Nanobody variants against a Marinobacter ASCH domain protein

The target is an ASCH domain-containing protein from Marinobacter sp., or possibly one domain of it. The site is mostly helical, with aromatic and acidic side chains beside short stretches of loop.

Target sequence: MKSISFYHELSAFLAGHKSVTRRAWKDSYAKTFKKGEVVAVYNKQRRVGGKRIGTIKLTKDPYKENTRNIPEEDWFKEGMYVLQGEGKLIDNLTPSQFWMRWKEEPEDLWVIRFKMVGN

Starting nanobody (VHH): EVQLLESGGGEVQPGGSLRLSCAASGFSVESYIQSWYRQAPGKQREWVSTIEPTGTTYYAESVKGRFTISRDNAKNTLYLQMSSLRAEDTAVYYCAAVTRPDGSNFFTFGDGNMYWGQGTLVTVKP

Here is the predicted structure of the unmutated complex.
């Protein structure tokens, strides 16, 4: 079973808010994932003592998207509004500032859409 | 102008109940994502609960089963029903509205797309 980790967005994930994440994966790795695949979720990398905190099911094959084109509703589906409200920082930026950096300094990222599956 | 006003805070004994209200103006509560946050003295603000326009609700693990978020669209008011209160629930509770995306203006510098009330204090006695 493949795995993914959520560190900063953990509260949004556990609450079921988060249904999309964006990753700077190598193309060859990203293409190994498929719609319907079940993926384990860890609170940090397993190698450095991460614990399994849940399971997700992919709702689409991962796809590459330039961050200039991020749908505005993904602000909610990424769980950014939860982190913003908690006053948390991403790369020393507020989530709102980080989101604007994605639009002003765009990059190509792999988009993983998913839903949490029960224990 | 978007405005949010919380009420219903107070002192309660452990195991007690309170209902918080958040009266909204300048927008319709059923059209936006509405949330409750709380902040205990000396701690980071913590997300508590959210209700989506569709009526779907979400809760932090620490309050699941004890707190219920709801809204009354006719009164344009958001509620948080709190039960089985514990000392660790002591905090100032804030309601927040997450505004609808409107393109490039959606994510402004600072608080971004969130509006906040002034807060209401809940104290659960030891």
């Amino acid at each position: 079973m493949k795995s993914i980790s959520f560190y900063h967005e953990l509260s949004a994930f556990l609450a079921g808010h988060k249904s999309v994440t964006r990753r700077a994966w190598k193309d060859s790795y990203a293409k190994t994932f498929k719609k319907g695949e079940v993926v384990a979720v860890y609170n940090k990398q397993r190698r450095v003592g991460g614990k399994r905190i849940g399971t997700i099911k992919l709702t689409k094959d991962p796809y590459k998207e330039n961050t200039r084109n991020i749908p505005e509703e993904d602000w909610f589906k990424e769980g950014m509004y939860v982190l913003q409200g908690e006053g948390k920082l991403i790369d020393n930026l507020t989530p709102s500032q980080f989101w604007m950096r994605w639009k002003e300094e765009p990059e190509d990222l792999w988009v993983i859409r998913f839903k949490m599956v029960g224990n | 102008e978007v405005q949010l006003l919380e009420s219903g805070g107070g002192e309660v004994q452990p195991g007690g109940s309170l209902r918080l209200s958040c009266a909204a103006s300048g927008f319709s509560v059923e059209s936006y994502i509405q949330s409750w946050y709380r902040q205990a003295p000396g701690k980071q603000r913590e997300w508590v609960s959210t209700i989506e326009p569709t009526g779907t609700t979400y809760y932090a693990e620490s309050v699941k089963g004890r707190f219920t978020i709801s809204r009354d669209n006719a009164k344009n008011t958001l509620y948080l029903q709190m039960s089985s209160l514990r000392a660790e629930d002591t905090a100032v509770y804030y309601c927040a509205a997450v505004t609808r995306p409107d393109g490039s203006n959606f994510f402004t510098f600072g608080d971004g797309n969130m509006y906040w009330g002034q807060g209401t204090l809940v104290t659960v006695k030891p």

Numbering is sequential along each chain and follows no antibody scheme. All structures and binding effects here are model predictions, and experiments might show something different.

At the start, binder framework residues Y37, R45 and W47 hydrogen-bond to target Y81, G85 and E86, respectively, while binder V98 rests against target F76 and Y81. Each candidate is made from the current lead and compared with it, beginning with the starting nanobody.

1. F106D replaces a CDR3 phenylalanine that only grazes target E72. Predicted affinity is sharply down, and the edit is dropped. No reliable bound arrangement emerges. A negative charge may be unwelcome near E72, or the loop may need a nonpolar residue here.

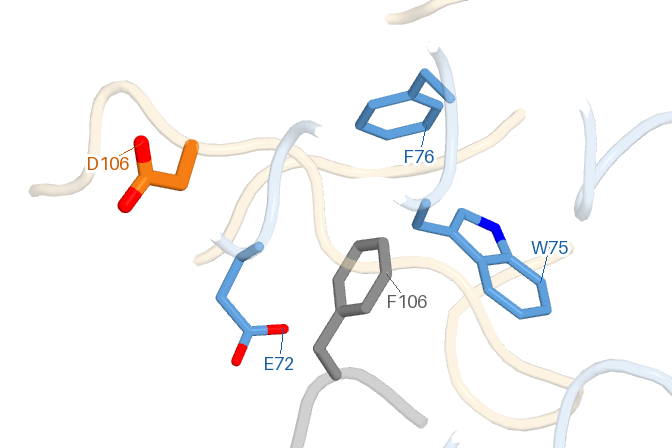
F106D near target E72, W75 and F76, with the old side chain in gray, the new one in orange and target residues in blue. Only one of the repeated predictions is pictured each time, with dashes for its possible hydrogen bonds; a bond that most other predictions lack is treated as absent in the text.

2. F109E changes a CDR3 phenylalanine that lies against target Q97. The edit is predicted to make the nanobody bind far worse, so F109 stays. The binding geometry becomes uncertain, perhaps because glutamate gives up the ring's packing and brings its charge toward an acidic stretch of the target.

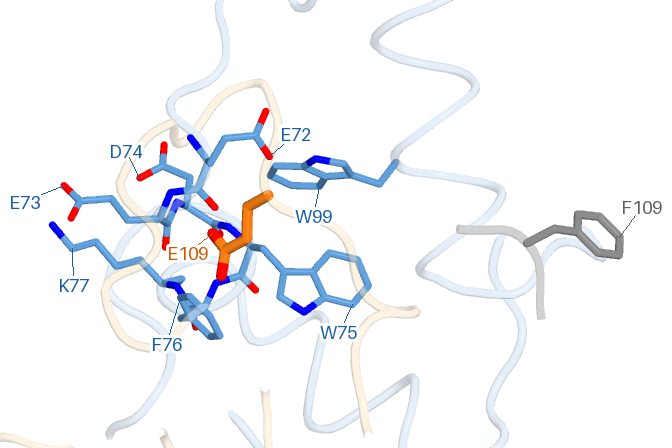
F109E with target E72, E73, D74, W75 and their neighbours.

3. Y58H+V98W alters a CDR2 tyrosine touching target G16 and H17 and a CDR3 valine touching target F76 and Y81. As a result, computed affinity decreases greatly, and neither edit is kept. The complex cannot be modelled with confidence. Tryptophan may be too bulky for the valine's place, but the two effects cannot be separated.

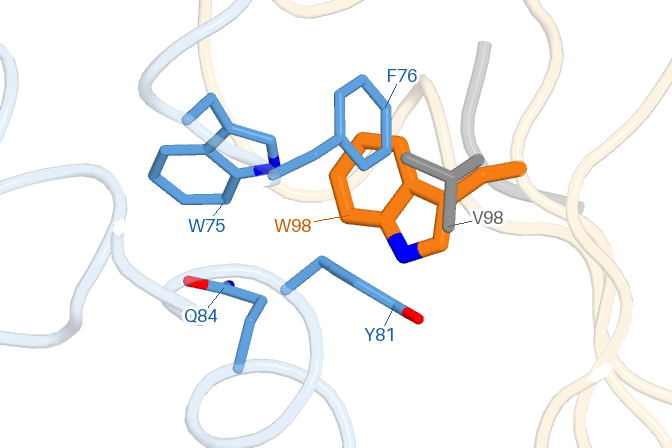
V98W with target W75, F76, Y81 and Q84.

4. M114K replaces a CDR3 methionine that rests on target Q84 and G85. This badly hurts predicted binding, and the current lead stands. The candidate has no dependable placement on the target. Lysine is similarly long and flexible, so burying its charge is a plausible cost.

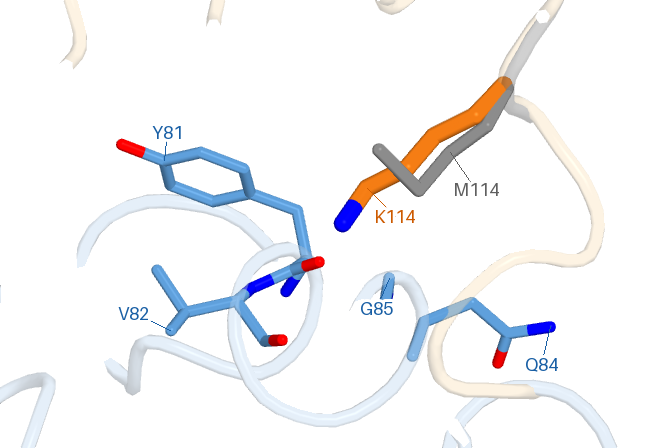
M114K with target Y81, V82, Q84 and G85.

5. F106Y adds a hydroxyl to the CDR3 ring that brushes target E72. Modelled affinity is steeply down, and the edit is set aside. No convincing complex forms. Since both aspartate and tyrosine fare poorly, the position may disfavor polar groups, even uncharged ones.

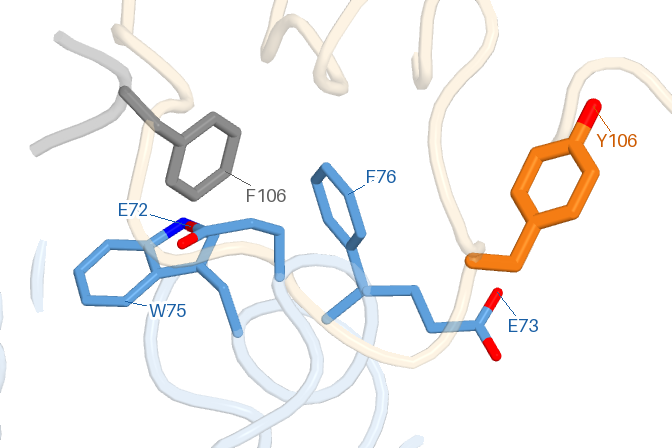
F106Y with target E72, E73, W75 and F76.

6. M114H puts histidine where the binder's methionine meets target Q84 and G85. The candidate is expected to bind worse, so M114 remains. Its new contacts are uncertain, but a rigid, polar ring may fit this surface less well than a flexible, nonpolar chain.

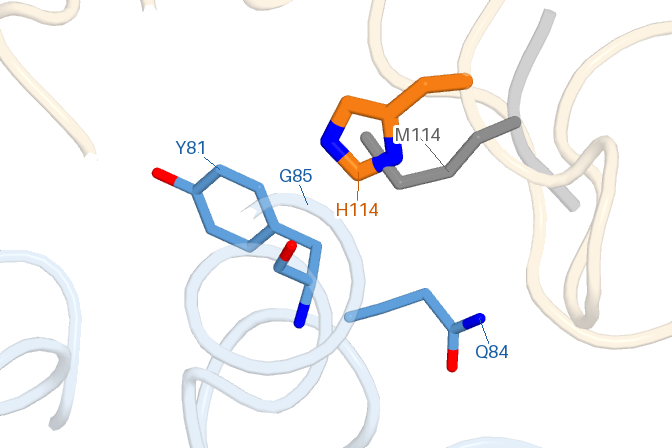
M114H with target Y81, Q84 and G85.

7. F106I exchanges the CDR3 ring at the edge of target E72 for a branched aliphatic side chain. Predicted affinity increases, and this candidate becomes the current lead. I106 makes no lasting contact with the target, while binder W47 gains packing against target S11. The benefit thus looks indirect: a smaller nonpolar residue may help the loop settle.

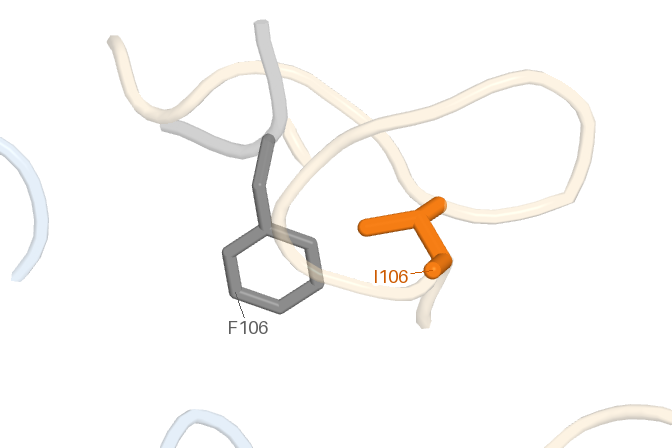
F106I, with no target residue near enough to be drawn.

8. N113L replaces a CDR3 asparagine that, in the current lead, lightly touches target W75. The edit hurts computed binding and is not kept. L113 finds no stable partner on the target, binder W47 loses its contact with target S11, and binder M114 loses its contact with target G85. These scattered losses suggest a shift in how the nanobody sits.

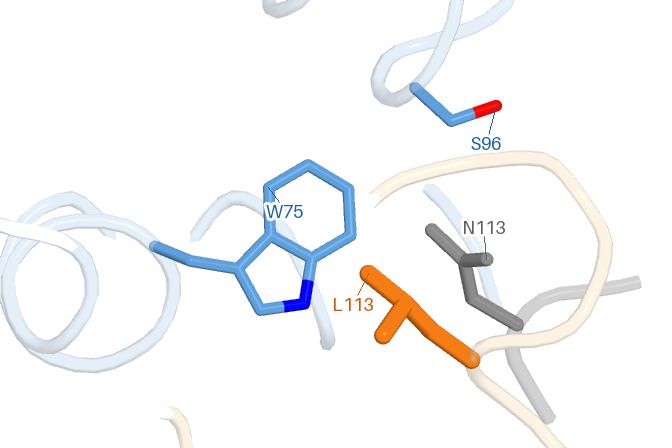
N113L with target W75 and S96.

9. R100P changes a CDR3 arginine that has no persistent target contact. Predicted affinity is up, and the edit joins F106I in the current lead. P100 nestles against target E72, W75 and F76. Binder P101 now reaches target S96, and binder D102 hydrogen-bonds to target W99 and touches M100, although binder I33 loses target Y81. Proline probably both supplies a compact surface for the aromatic rings and holds its neighbours in position.

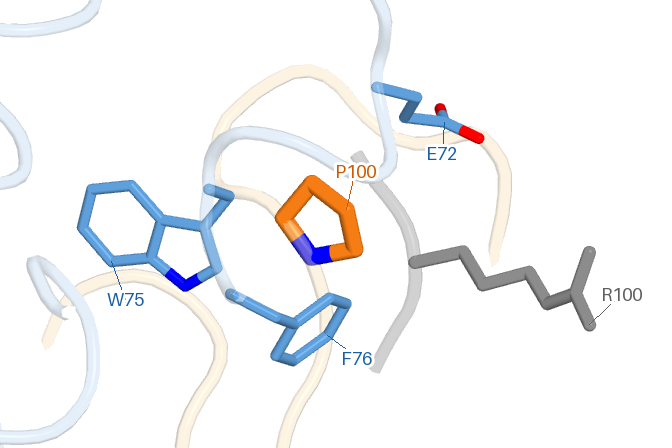
R100P with target E72, W75 and F76.

10. T99D+P101G edits both sides of the new proline. The backbone of binder T99 hydrogen-bonds to target W75, and binder P101 sits among target W75, S96, W99 and M100. The pair is predicted to make binding much worse and is discarded. No trustworthy complex results. Glycine may loosen the loop and remove packing, and aspartate adds a charge, but neither can be blamed alone.

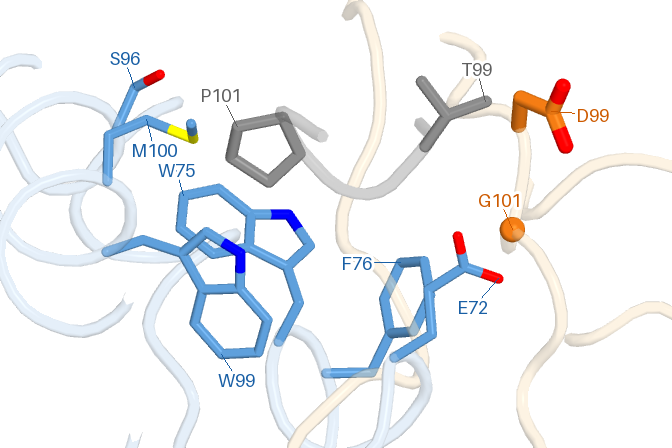
T99D+P101G with target residues including W75, S96, W99 and M100.

11. I33V+Y59M shortens a CDR1 isoleucine lying against target F76 and replaces a CDR2 tyrosine that skims target A15. As a result, modelled affinity increases, and both edits enter the current lead. V33 still meets F76, and M59 still only skims A15. The contacts do not explain the gain or show which edit supplies it.

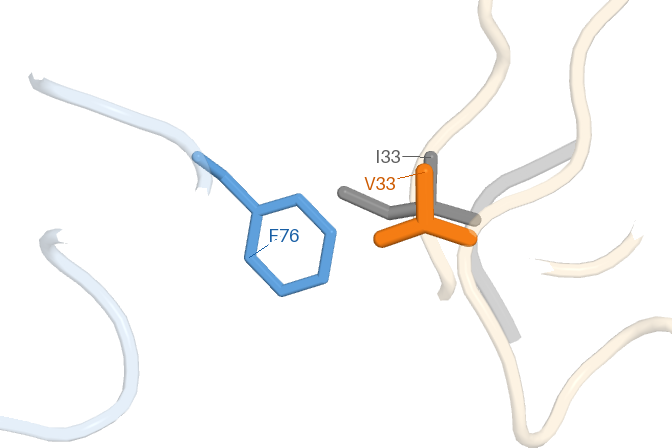
I33V with target F76.

12. Y58N+M114F changes the binder tyrosine on target G16 and H17 and the binder methionine on target Q84 and G85. Together they hurt predicted binding, and the current lead is unchanged. N58 hydrogen-bonds to H17 but gives up G16, while F114 adds target Y81. Elsewhere, binder W47 and E61 lose target S11 and L14, respectively. The local gains may come at the expense of the wider fit, through either edit or both.

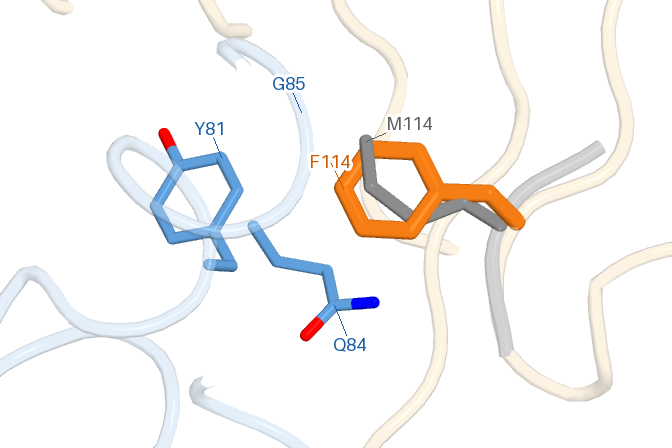
M114F with target Y81, Q84 and G85.

13. S35W enlarges a CDR1 serine in marginal contact with target Y81. Computed affinity is far down, so serine is retained. The nanobody has no well-defined bound position, plausibly because there is too little room for an indole ring.

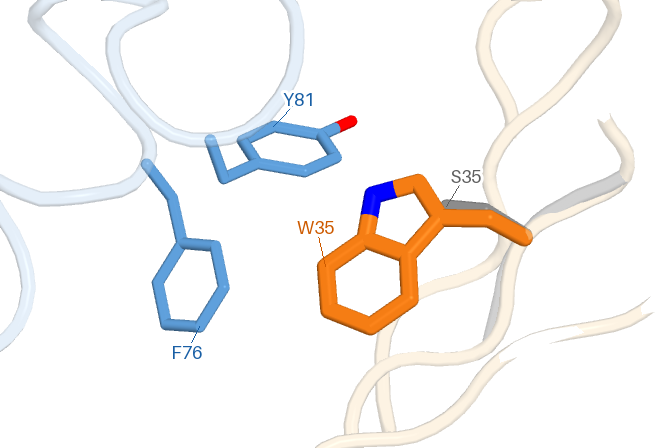
S35W with target F76 and Y81.

14. V33I+P101N restores isoleucine where binder V33 touches target F76 and replaces the proline that contacts target W75, S96, W99 and M100. The candidate is expected to bind far worse and is dropped. Its interface cannot be assigned reliably. Earlier leads accommodate I33, which makes P101N the likelier cause, though this pair does not isolate it.

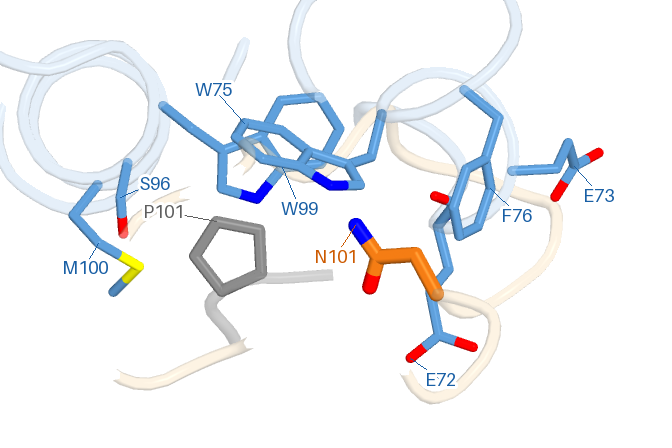
P101N with target residues including W75, S96, W99 and M100.

15. P101H changes only that binder proline, in its place among target W75, S96, W99 and M100. Predicted affinity decreases sharply, and P101 stays. No clear binding mode emerges. Here the loss belongs to one position, where histidine probably matches neither proline's compact shape nor its backbone restraint.

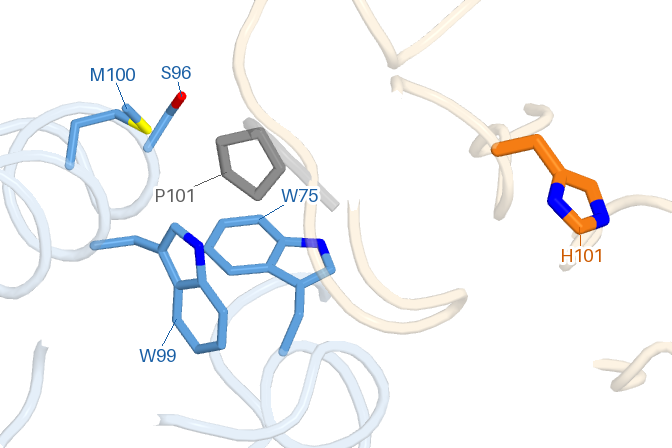
P101H with target W75, S96, W99 and M100.

16. P101V offers the same target patch a small nonpolar side chain in place of proline. The edit greatly hurts modelled binding and is not carried forward. The bound structure is again uncertain. Hydrophobicity alone appears insufficient, and a need for proline's ring geometry would fit every replacement tried here.

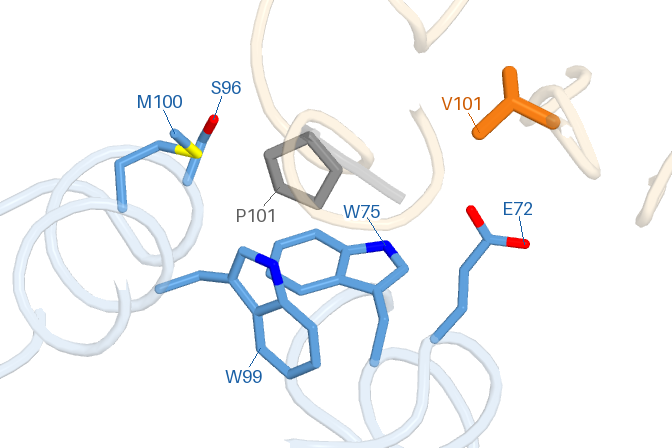
P101V with target E72, W75, S96, W99 and M100.

The best of the series is candidate 11, which carries I33V+Y59M+R100P+F106I. It is predicted to bind far better than the start, and its interface is modelled with confidence.

Final nanobody: EVQLLESGGGEVQPGGSLRLSCAASGFSVESYVQSWYRQAPGKQREWVSTIEPTGTTYMAESVKGRFTISRDNAKNTLYLQMSSLRAEDTAVYYCAAVTPPDGSNIFTFGDGNMYWGQGTLVTVKP

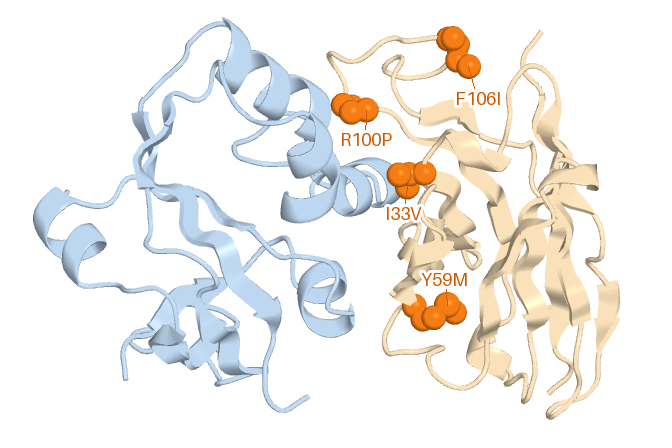
The whole final complex, with the target in pale blue, the binder in pale orange and side chains that differ from the start as orange spheres.

Against this target, the predictions favor a compact, restrained CDR3 on the helical surface around target W75, F76 and W99. Prolines at binder positions 100 and 101 provide the packing, the T99 backbone bonds to target W75, and an acidic D102 hydrogen-bonds to target W99 and forms a salt bridge with target K103. Modest side chains suit the approach to target F76 and Y81: nonpolar V33 and V98, a small S35, and a T50 able to hydrogen-bond to Y81.

The framework carries much of the remaining modelled interface. Binder Y37, Q44 and R45 bond to the target backbone at Y81, E86 and G85, respectively, and the broad ring of binder W47 spans target S11, A15, V82 and E86. The favored design also keeps an aromatic Y58 on target G16 and H17, and a flexible, nonpolar M114 alongside W116 over target G85.

The predictions favor isoleucine at binder position 106 and argue against polar groups there or at 114. They also disfavor glutamate at 109, leucine at 113, a bulky ring at 35 and the replacement of P101.